# Nanobody design against a Methylobacterium PhoU domain-containing protein

Target, a PhoU domain-containing protein from an unclassified Methylobacterium: MRDLSPEDAQAVDRLAFHLLREAYCDLAGVMMRANAEAARTVLGTIEQRLTDTLGRFHSETAEGAASTAIVIAVGDRIGDVMDEAQNRTGAGASALRRAADPRS

Starting nanobody, numbered sequentially rather than by an antibody scheme: EVQLVESGGGLVQPGGSLRLSCAASGSIFIINIMAWYRQAPGKGRELVAGIRSSGKTKYADSVKGRFTISRDNAKNTLYLQMNSLRPEDTAVYYCAFQYTLSFSSEENVYWGQGTLVTVSS

In silico complex, binder last:
Amino acid sequence: MRDLSPEDAQAVDRLAFHLLREAYCDLAGVMMRANAEAARTVLGTIEQRLTDTLGRFHSETAEGAASTAIVIAVGDRIGDVMDEAQNRTGAGASALRRAADPRS
Amino acid sequence: EVQLVESGGGLVQPGGSLRLSCAASGSIFIINIMAWYRQAPGKGRELVAGIRSSGKTKYADSVKGRFTISRDNAKNTLYLQMNSLRPEDTAVYYCAFQYTLSFSSEENVYWGQGTLVTVSS
């Protein structure tokens, strides 16, 4: 077996991302069933760390509209995973109601 | 350190239209969610619509087809076009700005002061 073609390498990355998304959602579900309040704290912390990491990546790259577009696109894909995890556990409905409180 | 200034609320008859605006200023990170929430008298508040920096949107089922959320990233301004207004749309509408990836997040939310929308004959 030789090196994968560029197209096959991209397919590997897409499949790996899909599997990790499913694993993340499964883990979130396990945590929510075990302790919903602690799980929401941990999931929120993970999301904040990912948001911060993307921010550092963006500010550390030299420049360019392409770098900005990449960071935004990555954020979208990760955000979709986070929303899916919340929907599967029911945490999304609860989080939306709490996030809607206009009082700081 | 984000400041939000809302405008566009008022009194309107059923079937009418309003356009809400929210200008954000301060330190703006390019990955964020801007959203409109509302709270009717005697009810909890609910998400009306949200929009990511990418332009991806999410709408409450109760407003789909009638409301349109949009944003101007160059001006950091959020809009809500509300058409076919109904009495049940009466509420205080709040602009929200979040440094987050998901619509479900509770963290790093900045709120406006709210603008009242009244739909009444």

All structures and binding effects here are computer predictions, not measurements.

## I to V at position 31, N to Q at 108

Predicted binding is essentially unchanged. In CDR1, the shorter V31 keeps target V71 but no longer reaches L54. In CDR3, Q108 rests against target Q48 without the hydrogen bond N108 made. Both lost contacts seem dispensable.

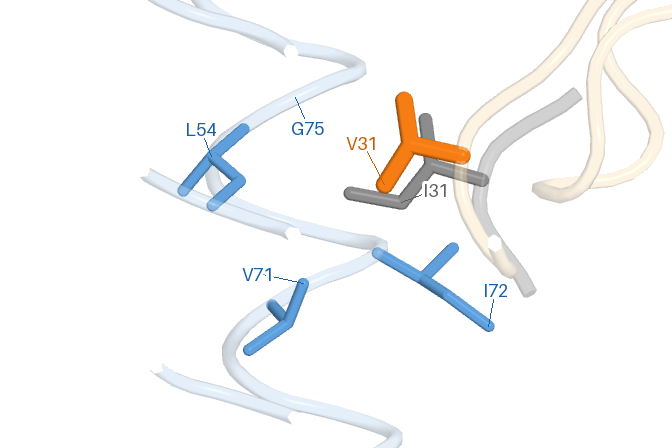
I to V at 31 near target L54 and V71, with the old side chain gray, the new one orange and target residues blue. Each close-up shows one of several predicted models, with close polar atoms joined by dashes; some don't hold up in repeat predictions, and the text doesn't count them.

## L to S at position 101, N to E at 108

This mutant is predicted to bind about as well as the parent sequence. CDR3's L101 nestles among target E47, L50, T51, G75 and I78, whereas S101 only hydrogen-bonds to the G75 backbone. E108 lets go of target Q48. New polar contacts, including binder S102 to target D83, may offset the lost packing.

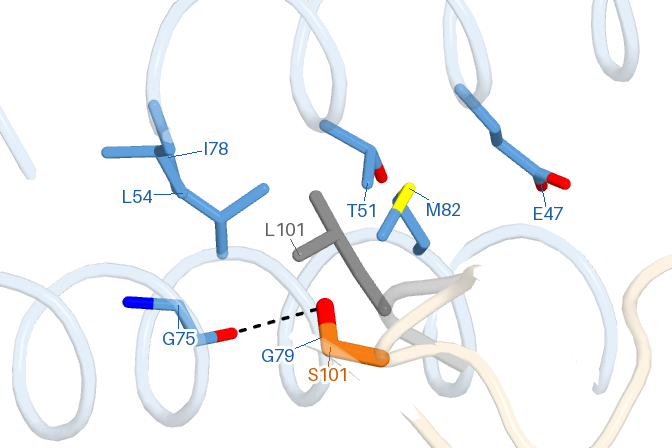
L to S at 101 among target E47, T51, G75 and I78.

## S to M at position 54, Y to F at 99

The pair gives a predicted loss. CDR2's S54 hydrogen-bonds to target D76, while methionine can only lie against I72, A73 and D76. CDR3 position 99 grazes target Q48 and T51 either way, so the missing bond is the likelier cause.

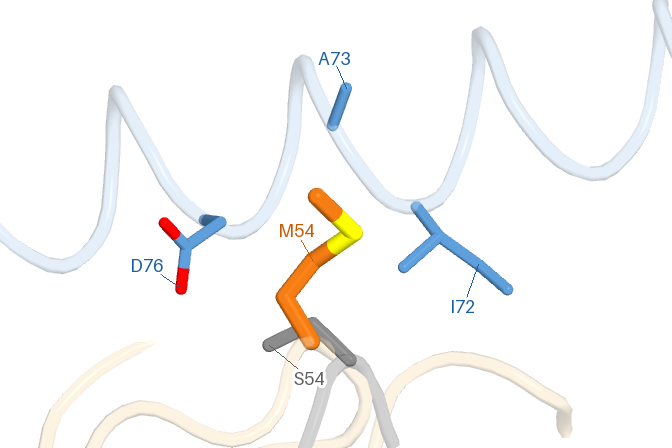
S to M at 54 beside target I72, A73 and D76.

## S to R at position 54, S to Y at 105

These swaps are predicted to diminish binding. R54 replaces serine's hydrogen bond with a salt bridge to target D76, and CDR3's Y105 leans on target G44 and E47. Meanwhile, binder E106 loses its salt bridge to target R98. Complementary charge at 54 is apparently not enough here.

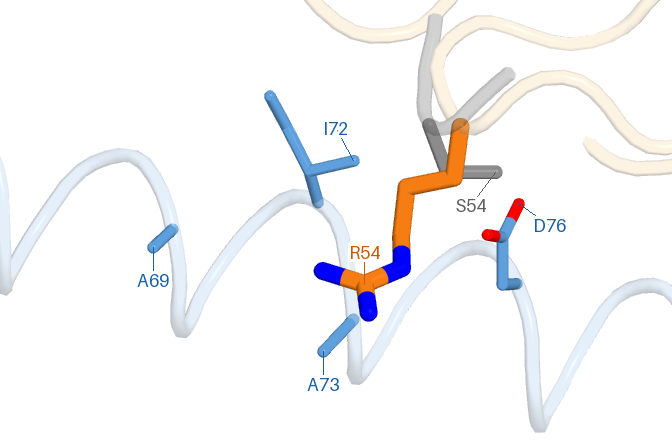
S to R at 54 near target I72, A73 and D76.

## S to I at position 54, Y to W at 99

A large predicted loss follows, with no reliable docking arrangement. Isoleucine cannot hydrogen-bond to target D76 through its side chain, and tryptophan adds bulk near Q48 and T51. Either could be responsible.

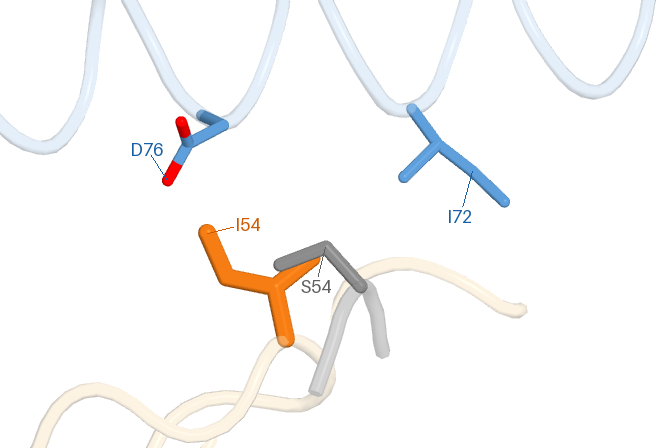
S to I at 54 beside target I72 and D76.

## S to T at position 54, L to F at 101

Predicted binding falls sharply, and the complex cannot be modelled convincingly. Threonine keeps a hydroxyl, but its branch may fit poorly beside target D76. Alternatively, the rigid phenyl ring may crowd leucine's site near target G75 and I78.

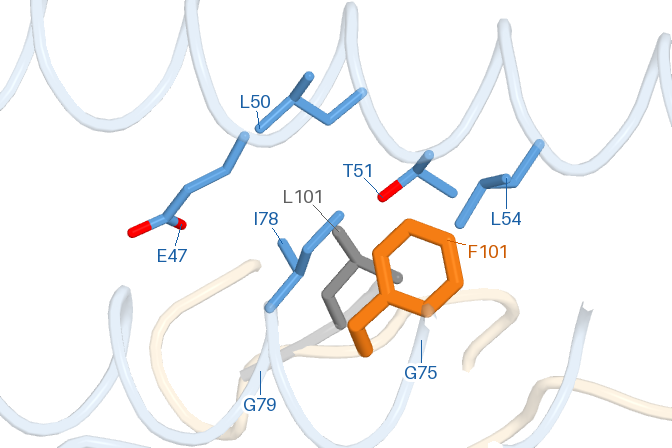
L to F at 101 among target E47, T51, G75 and I78.

## F to I at position 29, F to N at 103

The result is a large predicted loss, without a trustworthy pose. In the parent sequence, CDR1's F29 covers target G55, while CDR3's F103 lies against target D83 and bonds to it through the backbone. Both rings go at once, so their roles cannot be separated.

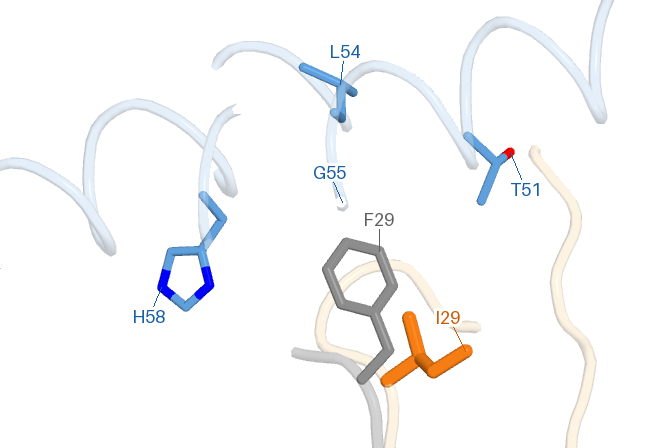
F to I at 29, overlaid on the parent pose, near target L54, G55 and H58.

## F to L at position 29, S to R at 104

There is no clear predicted change. L29 leaves target G55, and CDR3's R104 gives up serine's hydrogen bonds to target D83, merely brushing Q86, A95 and L96. A new bond from binder S102 to target Q86 may compensate. Since F29 is expendable here, position 103 becomes the stronger suspect in the previous mutant.

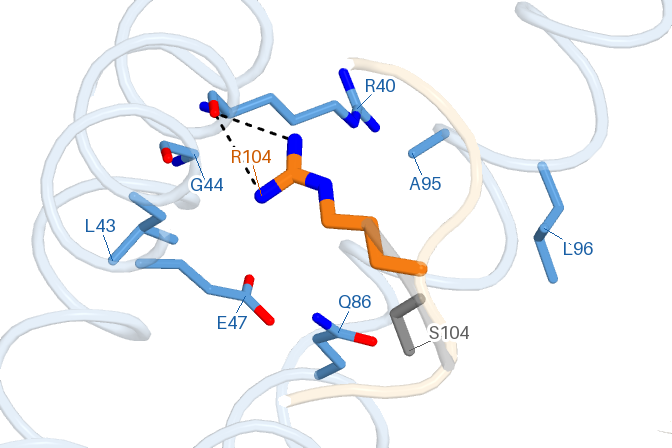
S to R at 104 near target Q86, A95 and L96.

## F to R at position 29, I to P at 31

This mutant earns a predicted gain and becomes the parent sequence. R29 exchanges packing on target G55 for a salt bridge to D52. P31 holds target L54 but releases V71. Binder L101 now reaches L54 too, though binder S104 loses its side-chain bond to target D83. The charge pair or a proline-stiffened CDR1 could explain the gain, but neither is tested alone.

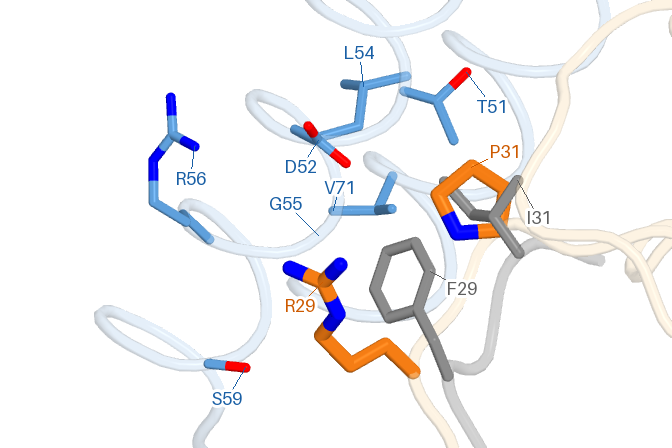
F to R at 29 and I to P at 31 near target D52, L54, G55 and V71.

## L to T at position 101, S to Y at 102

Together these are predicted to diminish binding greatly, leaving no dependable pose. Threonine offers less nonpolar surface to target L54, I78 and M82. CDR3's S102 bonds to target E47 through both backbone and side chain, in a spot that may be too tight for tyrosine.

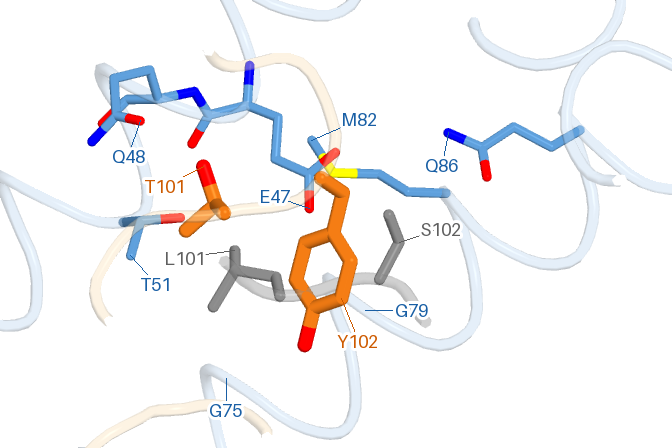
L to T at 101 and S to Y at 102, overlaid on the parent pose, near target E47, G75 and M82.

## I to V at position 30, E to D at 107

Predicted binding holds steady, and the parent sequence stays. CDR1's V30 retains target H58 and I72 while dropping T68 and V71. CDR3's D107 only skims target G44, where E107 packed. Modest shortening seems tolerated at both sites.

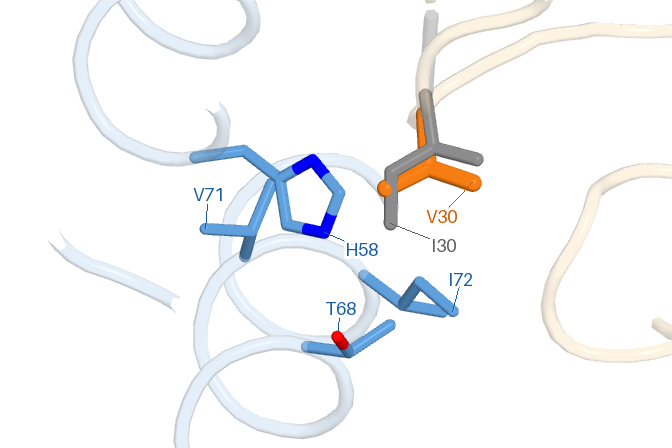
I to V at 30 among target H58, T68, V71 and I72.

## F to Y at position 103, N to D at 108

Here the predicted loss is large, and no credible complex emerges. Tyrosine adds a hydroxyl to the ring beside target D83, and aspartate puts a negative charge near Q48. Glutamate at 108 was tolerated earlier, which tentatively points to 103.

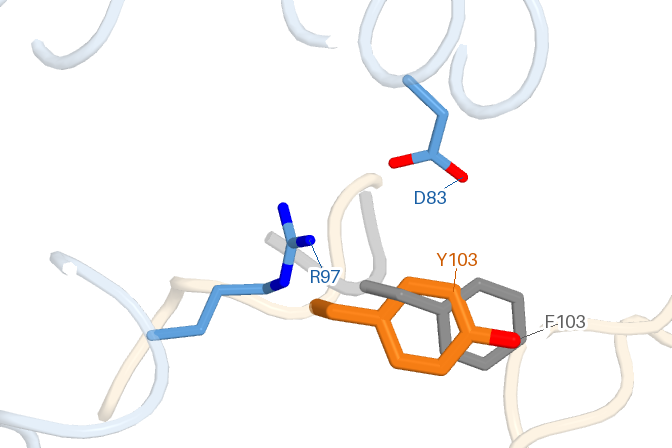
F to Y at 103 near target D83 and R97.

## R to G at position 29, S to I at 105

Binding is predicted to weaken. G29 forfeits the salt bridge to target D52. I105 presses on target E47, which serine only grazed, and binder S102's side-chain bond shifts from E47 to target D83. Binder N108 also loses target Q48. A more flexible CDR1 or a disturbed CDR3 could account for the result.

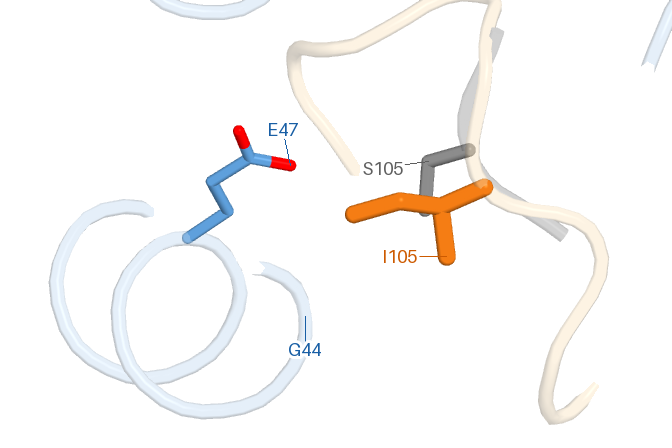
S to I at 105 beside target G44 and E47.

## S to L at position 54, T to L at 100

This combination brings a large predicted loss. L54 packs against target I72 and D76, and CDR3's L100 against target E47 and Q48, but each sacrifices a hydrogen bond, to D76 and E47 respectively. Binder R29, R52 and F103 also lose polar contacts, suggesting that the added bulk unsettles all three loops.

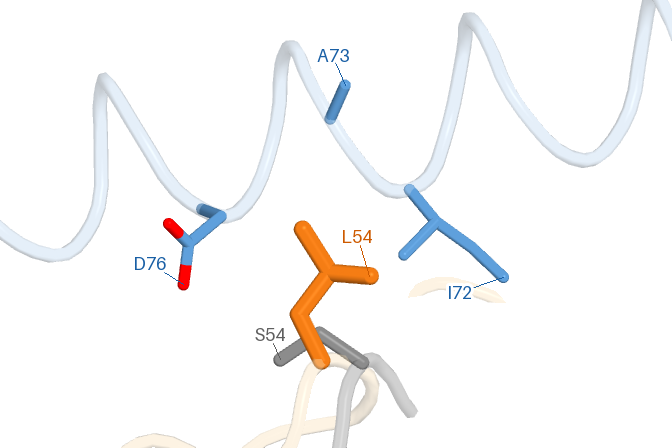
S to L at 54 beside target I72, A73 and D76.

## L to H at position 101, S to Y at 105

Predicted binding drops steeply, and the nanobody's placement is uncertain. Histidine brings a polar ring into leucine's largely nonpolar site by target L54, I78 and M82, while tyrosine adds bulk near E47. Y105 also featured in an earlier loss, so either swap may contribute.

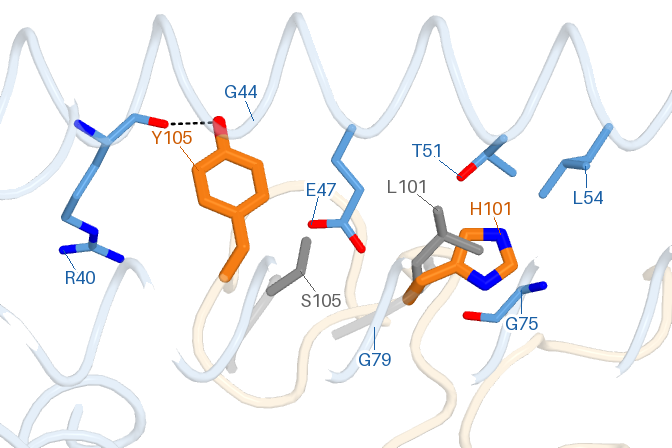
L to H at 101 and S to Y at 105 near target G44, E47, T51 and G75.

## T to G at position 100, N to Y at 108

These swaps are predicted to boost binding and are carried forward. G100 surrenders the hydrogen bond to target E47, and Y108 the one to Q48, making no stable contact instead. Binder S104 regains its side-chain bond to target D83, but the salt bridges from binder R29 and E106 disappear. The contacts do not explain the gain; glycine may let CDR3 settle more comfortably.

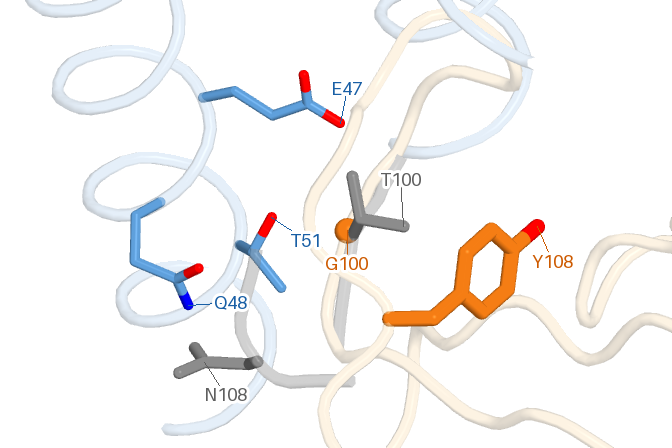
T to G at 100 and N to Y at 108 near target E47, Q48 and T51.

## I to W at position 30, S to N at 104

The mutant shows a predicted loss. W30 keeps target T68 and I72 but misses H58 and V71, perhaps being too large to sit between them. N104 bonds to target D83 and N87, while binder S102's side chain leaves target E47. The added bonds do not rescue the pair.

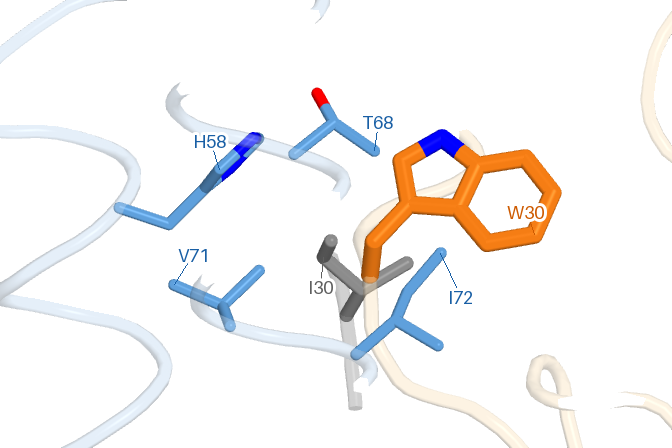
I to W at 30 among target H58, T68, V71 and I72.

## What the predictions favor

The best design carries F to R at 29, I to P at 31, T to G at 100 and N to Y at 108. It shows a large predicted gain over the start, with a moderately confident modelled interface.

Final sequence: EVQLVESGGGLVQPGGSLRLSCAASGSIRIPNIMAWYRQAPGKGRELVAGIRSSGKTKYADSVKGRFTISRDNAKNTLYLQMNSLRPEDTAVYYCAFQYGLSFSSEEYVYWGQGTLVTVSS

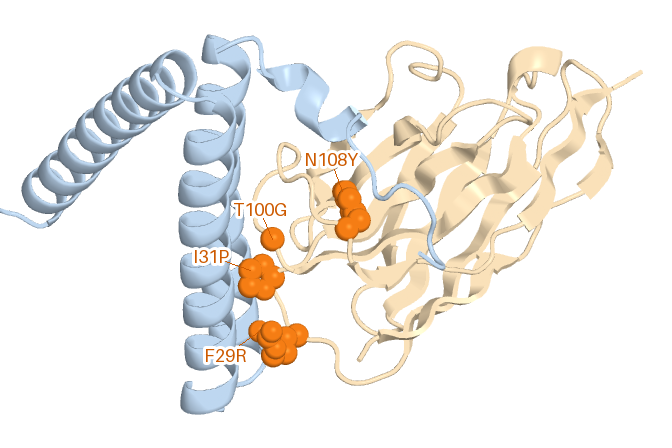
The final complex, with the target pale blue, the nanobody pale orange and the changed side chains as orange spheres.

Because swaps come in pairs, preferences at single positions are inferences. In CDR2, the predictions favor positive R52 and K56 facing the target's acidic D76, D80 and D83, with a small serine at 54 bonding to D76. In CDR1, they favor a medium aliphatic residue at 30 against target H58 and I72, and the R29/P31 pair, although R29's salt bridge does not persist.

In CDR3, they favor the G100/Y108 pair and retaining L101, S102, F103 and S104, whose backbone bonds span target E47 and D83. Leucine at 101 packs against target T51, I78 and M82, though serine is tolerated there, as is arginine at 104.

The swaps to avoid are anything larger than serine at 54 or 105, rings at 101 or 102, and replacements for F103. Every mutant carrying one of these is predicted to bind less well than its parent sequence.